Biochemist: The target is a DUF1653 domain-containing protein from Parabacteroides goldsteinii: MKHTKEQIEEIRNLLLERELADRVLSSTKTKGKYYLVLNVARDTLNPKGERSIIYIALFGNYDIWVMPEDVFYGSRKVDGINYPMFDYAIEDDEAMDAILSWYDYNKERNNLGDNDDNLKQSW

The starting nanobody, numbered sequentially, is: EVQLVESGGGLVQAGGSLRLSCAASGSTIENRLVGWYRQAPGKQRVVVASIFRKGRIYYSNSVKGRFTISRDNAKNTVYLQMNSLKPEDTAVYYCWLIYDIALSYWGQGTQVTVSS

Folding the sequences together gives this model.
Amino acid sequence: MKHTKEQIEEIRNLLLERELADRVLSSTKTKGKYYLVLNVARDTLNPKGERSIIYIALFGNYDIWVMPEDVFYGSRKVDGINYPMFDYAIEDDEAMDAILSWYDYNKERNNLGDNDDNLKQSW
Amino acid sequence: EVQLVESGGGLVQAGGSLRLSCAASGSTIENRLVGWYRQAPGKQRVVVASIFRKGRIYYSNSVKGRFTISRDNAKNTVYLQMNSLKPEDTAVYYCWLIYDIALSYWGQGTQVTVSS
Repeated sequence: MKHTKEQIEEIRNLLLERELADRVLSSTKTKGKYYLVLNVARDTLNPKGERSIIYIALFGNYDIWVMPEDVFYGSRKVDGINYPMFDYAIEDDEAMDAILSWYDYNKERNNLGDNDDNLKQSW
Repeated sequence: EVQLVESGGGLVQAGGSLRLSCAASGSTIENRLVGWYRQAPGKQRVVVASIFRKGRIYYSNSVKGRFTISRDNAKNTVYLQMNSLKPEDTAVYYCWLIYDIALSYWGQGTQVTVSS
């Protein structure tokens, strides 16, 4: 844990207050891997079709990913047992720590201002 | 179809008590994040109390020690026991449930008015 218990409780409370508690996720496949749902998007070439979930990995290089909505909410079968792809992680102190680390990473990059831009929202 | 129906609101004098109930249908509340939010006139909606899926309970600082959230899984109902009520607690109280990832439901709200 890189952050204090006070910081962890502060970010958890903020997410609850902003109605974002359901956006913090853990992988059911890989322990300790956390994600944040950023948005839901439609395809301009198929605007009536299935939506995609835009989410960020709260580890590594903080890559932003896209996944079809049906796959995102779906299950995977392991030894005959169905598991959801993701689980809610608002209760996990490690997930809160990962969010705070992502915030710190972005703040440092923006202050330096000299590298590859974070994924800018453009259409 | 998931529905949340709040009840138990009303007018009460400062120092009094109320118990809010939220009856859920179309989904179980067991092993789900459930909670209460409130919205005072002219203010944005804020969290009051939550029961997390693993059973951890959160209270906002303004209600800690005075309010108690609980659930009865057999009745599929979430409760908010509100004691030592203050005029600042006057608001519409909303029940909230996470049903699925990025999908949550709200009740219609119940008015609580605390007179001084």

Structural biologist: All the structures and outcomes here are computed predictions, not laboratory measurements.

Biochemist: What does F52H do in the binder's CDR2?

Structural biologist: It ranks lower than the starting sequence. F52 rests against the target's R12, L16 and E91, while the histidine variant has no reliable placement. A smaller, more polar ring probably covers the leucine and the neighboring side-chain carbons less well.

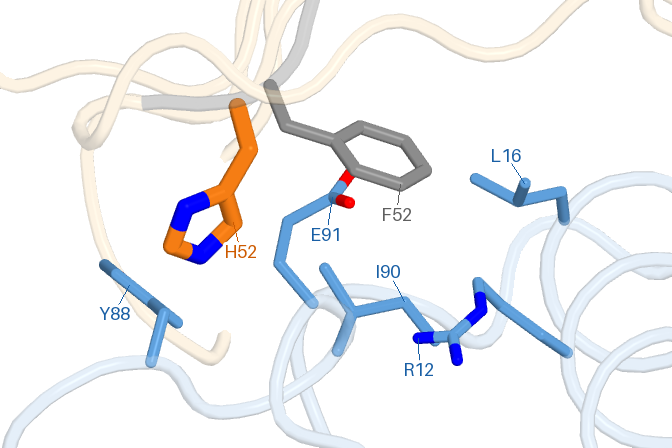
F52H near target R12, L16 and E91, with the old side chain gray, the new one orange and target residues blue. These views use one predicted model apiece and draw its polar contacts as dashes; only those that persist from model to model count as bonds in the text.

Biochemist: And G55A, in the same loop?

Structural biologist: That also ranks lower. G55 only grazes the target's E91, yet with alanine the docking becomes uncertain. The contacts don't explain this, though the loop may need a backbone shape that glycine adopts more easily.

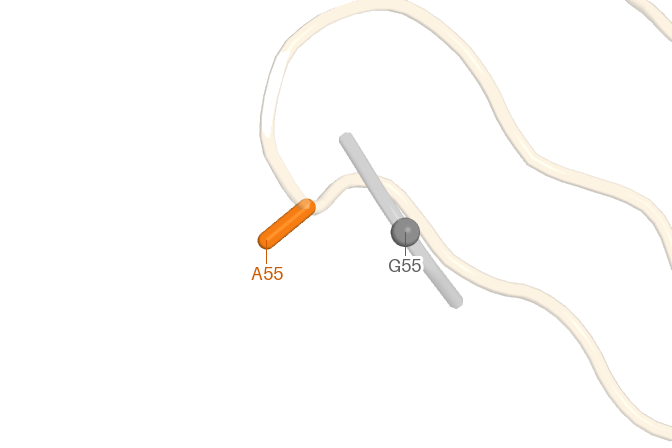
G55A, with no target residue close enough to be drawn.

Biochemist: What about A102L in CDR3?

Structural biologist: It ranks higher and becomes the parent sequence. Alanine touches the target's Y73, whereas leucine reaches R23 and V37 and forms a backbone-to-backbone hydrogen bond with D22. The larger nonpolar side chain seems to fill space that alanine leaves open.

Other contacts shift too. Binder L33 and R53 gain hydrogen bonds to target Y88, and R53 gains a salt bridge to target E91. Binder K54 loses its salt bridge to target D92, while binder D100 loses its hydrogen bond to Y88 and I101 its packing against Y73.

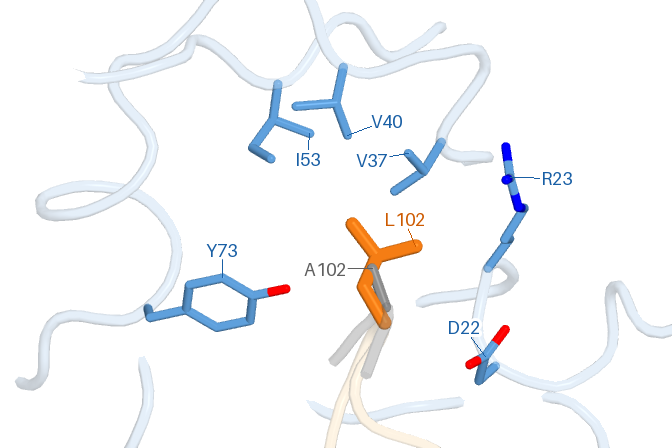
A102L among target D22, R23, V37 and Y73.

Biochemist: How does I101P fare next door?

Structural biologist: This variant ranks higher, so it is the new parent sequence. Like isoleucine, proline lies against the target's L25, F72, D87 and Y88 and keeps a backbone hydrogen bond to Y73, although contact with F86 drops out here. Binder L102 now meets target F72, and binder L103 meets Y73. Proline restricts the backbone, which may hold the loop in a shape that suits this largely aromatic surface.

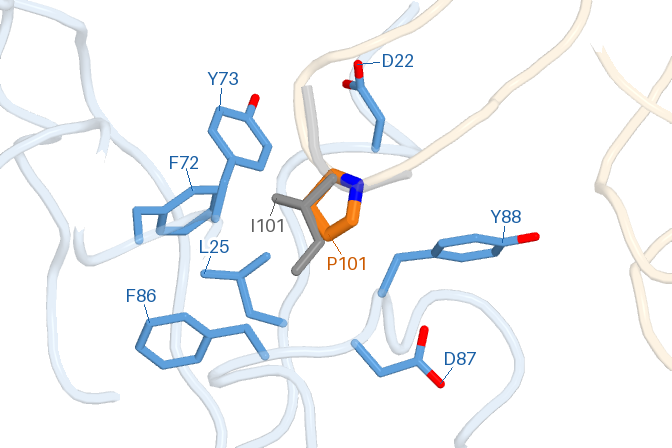
I101P beside target L25, F72, Y73, F86 and Y88.

Biochemist: What happens with L102F?

Structural biologist: It ranks far lower. In the parent sequence, leucine nestles against the target's V37, I53 and F72, with its backbone bonded to D22. With phenylalanine, no dependable binding arrangement emerges. The rigid ring is probably too bulky or wrongly shaped for that space.

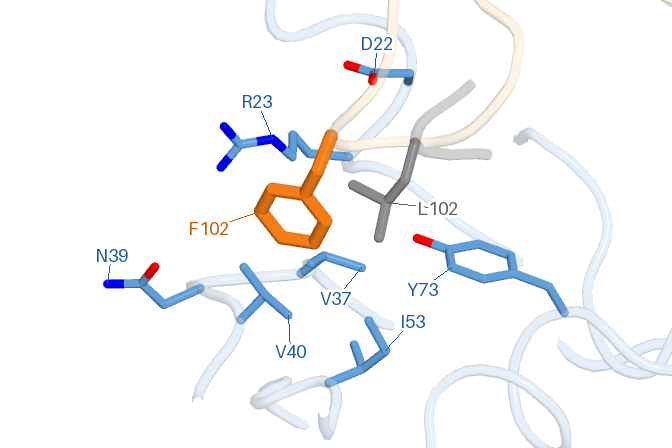
L102F near target D22, V37, I53 and Y73.

Biochemist: And the binder's D100G?

Structural biologist: That ranks far higher and is carried forward in the parent sequence. Aspartate only brushes the target's D22, and glycine does little more, skimming D22 and Y88. Elsewhere, binder S104 gains a backbone hydrogen bond to D22, and binder R53 settles against target E91. Removing a negative charge near D22 may ease repulsion, or glycine may let the loop turn more comfortably before P101. This swap can't separate those ideas.

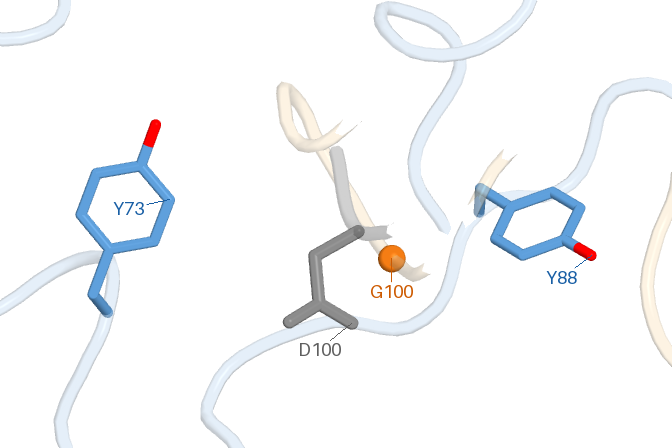
D100G with target Y73 and Y88.

Biochemist: Back in CDR2, what does R56K change?

Structural biologist: The ranking is about level, so the parent sequence stays. Lysine, like arginine, forms a salt bridge with the target's E9 while sitting near the positive R12. The same attraction and repulsion presumably persist.

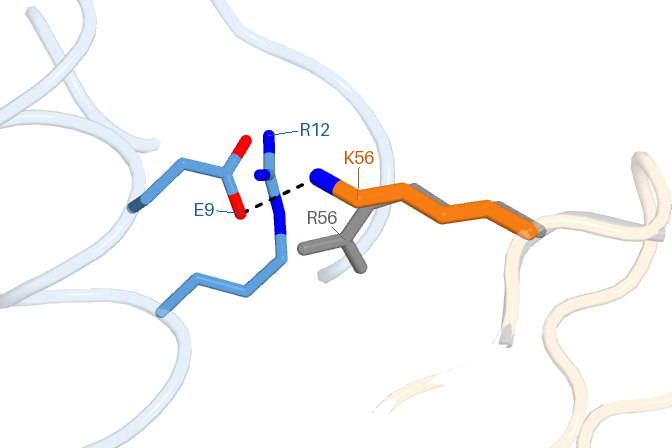
R56K beside target E9 and R12.

Biochemist: What about L103D in CDR3?

Structural biologist: It ranks about the same and isn't kept. Leucine leans on the target's Y73, whereas the aspartate residue makes a backbone hydrogen bond to D22. These may offset each other, or this side chain may simply matter little.

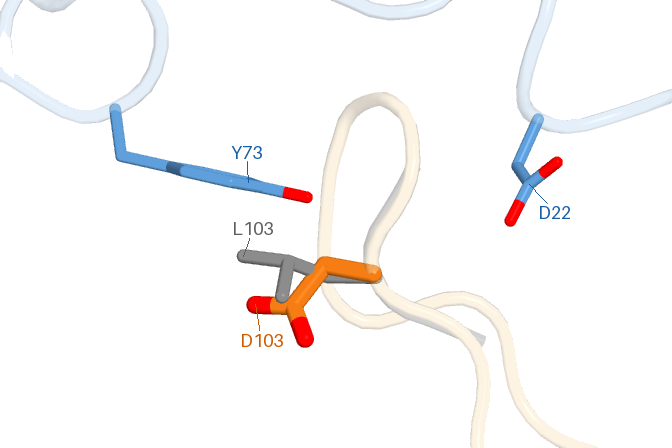
L103D near target D22 and Y73.

Biochemist: And Y58F in CDR2?

Structural biologist: Again the ranking hardly moves, and the parent sequence keeps tyrosine. Either ring lies against the target's N13, which suggests the hydroxyl contributes little.

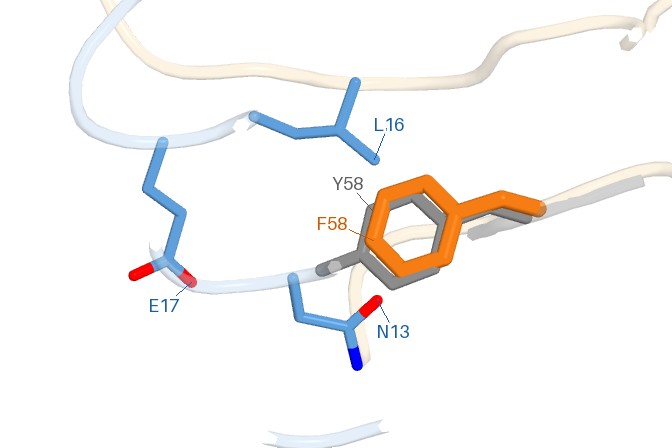
Y58F with target N13, L16 and E17.

Biochemist: How does I98L compare in CDR3?

Structural biologist: It ranks alongside the parent sequence, without replacing it. Isoleucine contacts the target's A21, D22 and Y88, and leucine retains D22 and Y88. Binder L102 and S104 gain packing against D22 but lose backbone hydrogen bonds to Y73 and D22, respectively, and binder R53 stops resting on target E91. Either branched hydrocarbon appears acceptable despite this reshuffling.

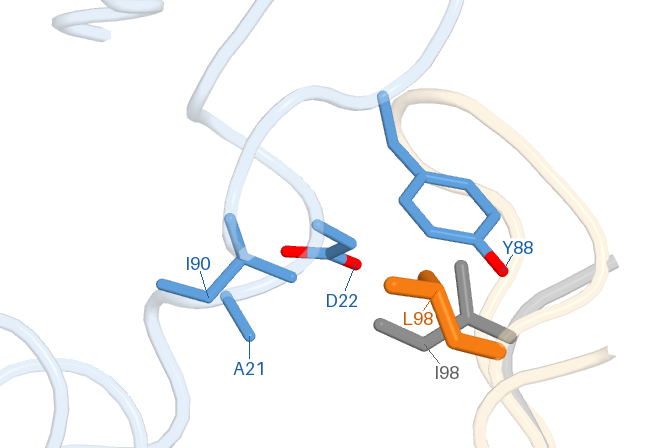
I98L among target A21, D22 and Y88.

Biochemist: What does R53L do in CDR2?

Structural biologist: The variant ranks lower. Arginine forms salt bridges with the target's D87 and E91, lies along Y88 and hydrogen-bonds to its backbone. Leucine keeps only the packing and backbone hydrogen bond to E91, and binder L33 also loses its packing against Y88. This acidic patch seems to favor a long, positive hydrogen-bond donor.

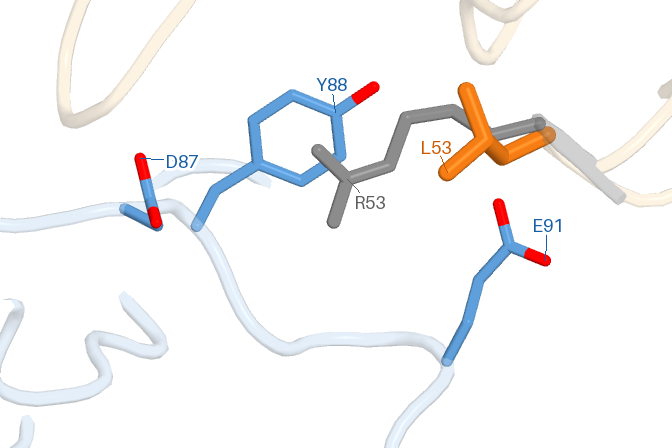
R53L facing target D87, Y88 and E91.

Biochemist: What if the charge at binder position 56 is reversed, with R56E?

Structural biologist: There is no real change in rank, and arginine stays. Glutamate makes no lasting contact with the target, so both the salt bridge to E9 and the like-charge encounter with R12 disappear. Together with the lysine result, this suggests those interactions cancel or count for little.

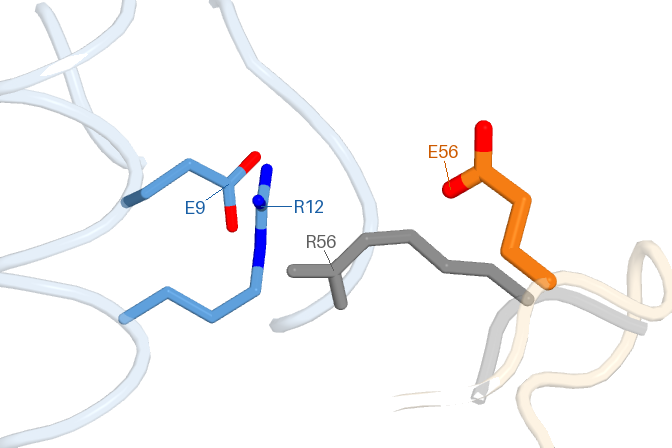
R56E near target E9 and R12.

Biochemist: And L102K in CDR3?

Structural biologist: It ranks far below the parent sequence. Leucine fits against the target's V37, I53, F72 and Y73, with backbone hydrogen bonds to D22 and Y73. Lysine retains only its packing against Y73. Binder P101 trades target F72 and Y88 for Y73, binder R53 loses packing against target E91, and binder V47 picks up target L16. A charged group is probably costly in this nonpolar spot, and the disturbance appears to spread along the loop.

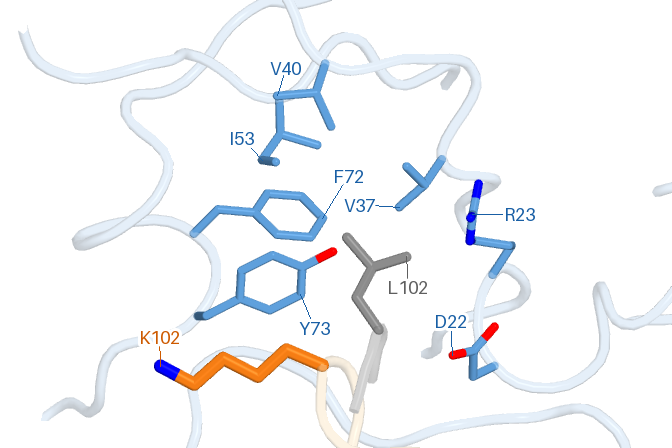
L102K among target D22, V37, I53, F72 and Y73.

Biochemist: What about L33K in CDR1?

Structural biologist: That ranks far lower. L33 sits against the target's Y88 and hydrogen-bonds to it through the backbone, while the lysine variant finds no convincing position on the target. Burying a charge beside that ring is a likely problem.

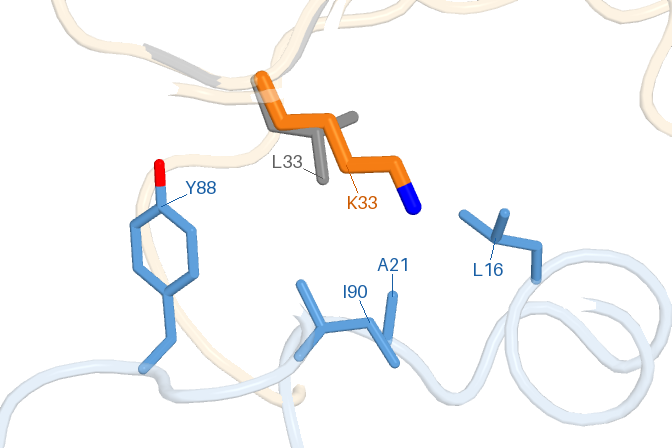
L33K laid onto the earlier design's pose, with target L16, A21, Y88 and I90.

Biochemist: How does I98R turn out?

Structural biologist: It too ranks far lower. Isoleucine's contacts with the target's A21, D22 and Y88 give way to an uncertain docking. Although D22 could in principle pair with arginine, the results with isoleucine and leucine suggest this space suits a compact nonpolar side chain.

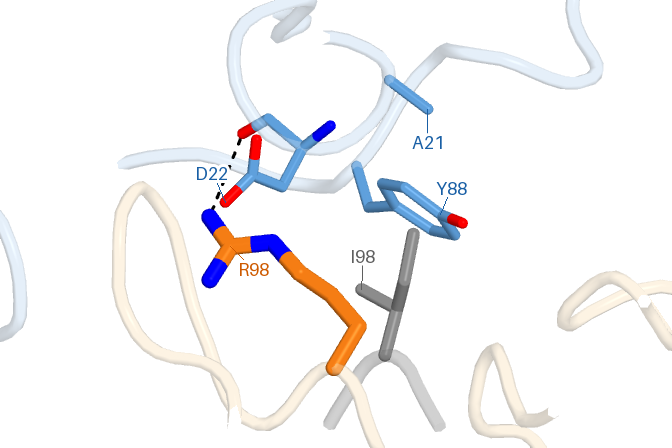
I98R near target A21, D22 and Y88.

Biochemist: And L102S?

Structural biologist: Serine ranks lower. It preserves leucine's backbone hydrogen bonds to the target's D22 and Y73 and still touches F72, but loses packing against V37, I53 and Y73. Binder R53, W96 and P101 also lose packing against target E91, L16 and L25, respectively. The backbone bonds evidently aren't enough: like alanine, serine seems too small to fill the site.

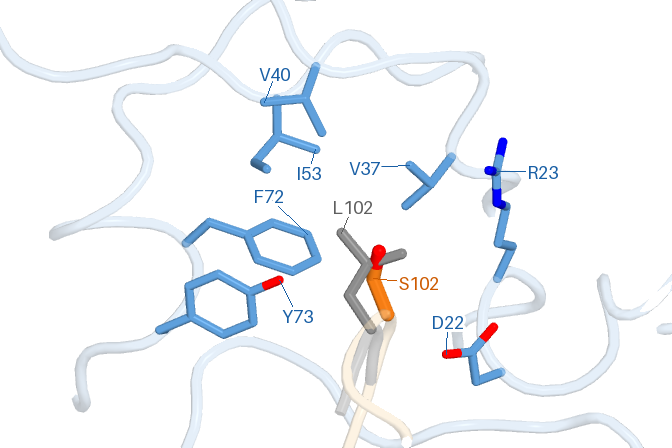
L102S with target D22, V37, I53, F72 and Y73.

Biochemist: Which design is best overall?

Structural biologist: The one with D100G/I101P/A102L, which ranks far higher than the start and has a confidently predicted interface: EVQLVESGGGLVQAGGSLRLSCAASGSTIENRLVGWYRQAPGKQRVVVASIFRKGRIYYSNSVKGRFTISRDNAKNTVYLQMNSLKPEDTAVYYCWLIYGPLLSYWGQGTQVTVSS

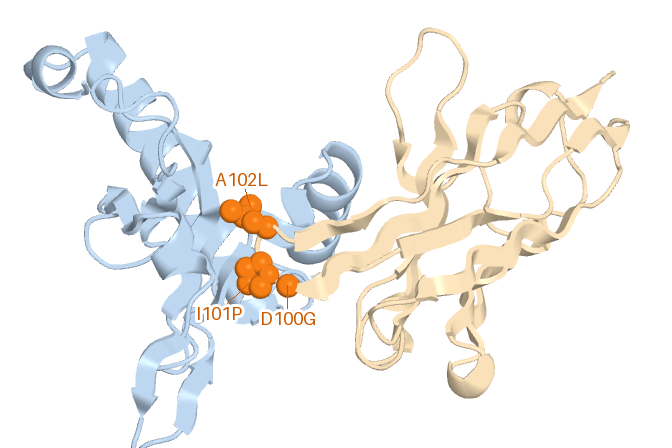
The whole final complex, target pale blue and binder pale orange, with side chains that differ from the start as orange spheres.

Biochemist: So what does this target want from a binder?

Structural biologist: The predictions favor a CDR3 that fits closely against the target's nonpolar surface. That means glycine at binder position 100, proline at 101 against target L25, F72, F86 and Y88, and leucine at 102 against target V37, I53, F72 and Y73. Backbone hydrogen bonds to target D22 and Y73 accompany that fit.

Around target Y88, they favor branched nonpolar residues: leucine at binder position 33, and isoleucine or leucine at 98. In CDR2, they favor phenylalanine at 52 over target L16, arginine at 53 for target D87 and E91, and glycine at 55. Binder framework residues Y37, R45 and W106 also meet target E19, but no variant tests them.

Binder positions 56, 58 and 103 tolerate the swaps tried. The predictions disfavor positive charge at 33, 98 or 102, a small or aromatic residue at 102, and a return to aspartate at 100.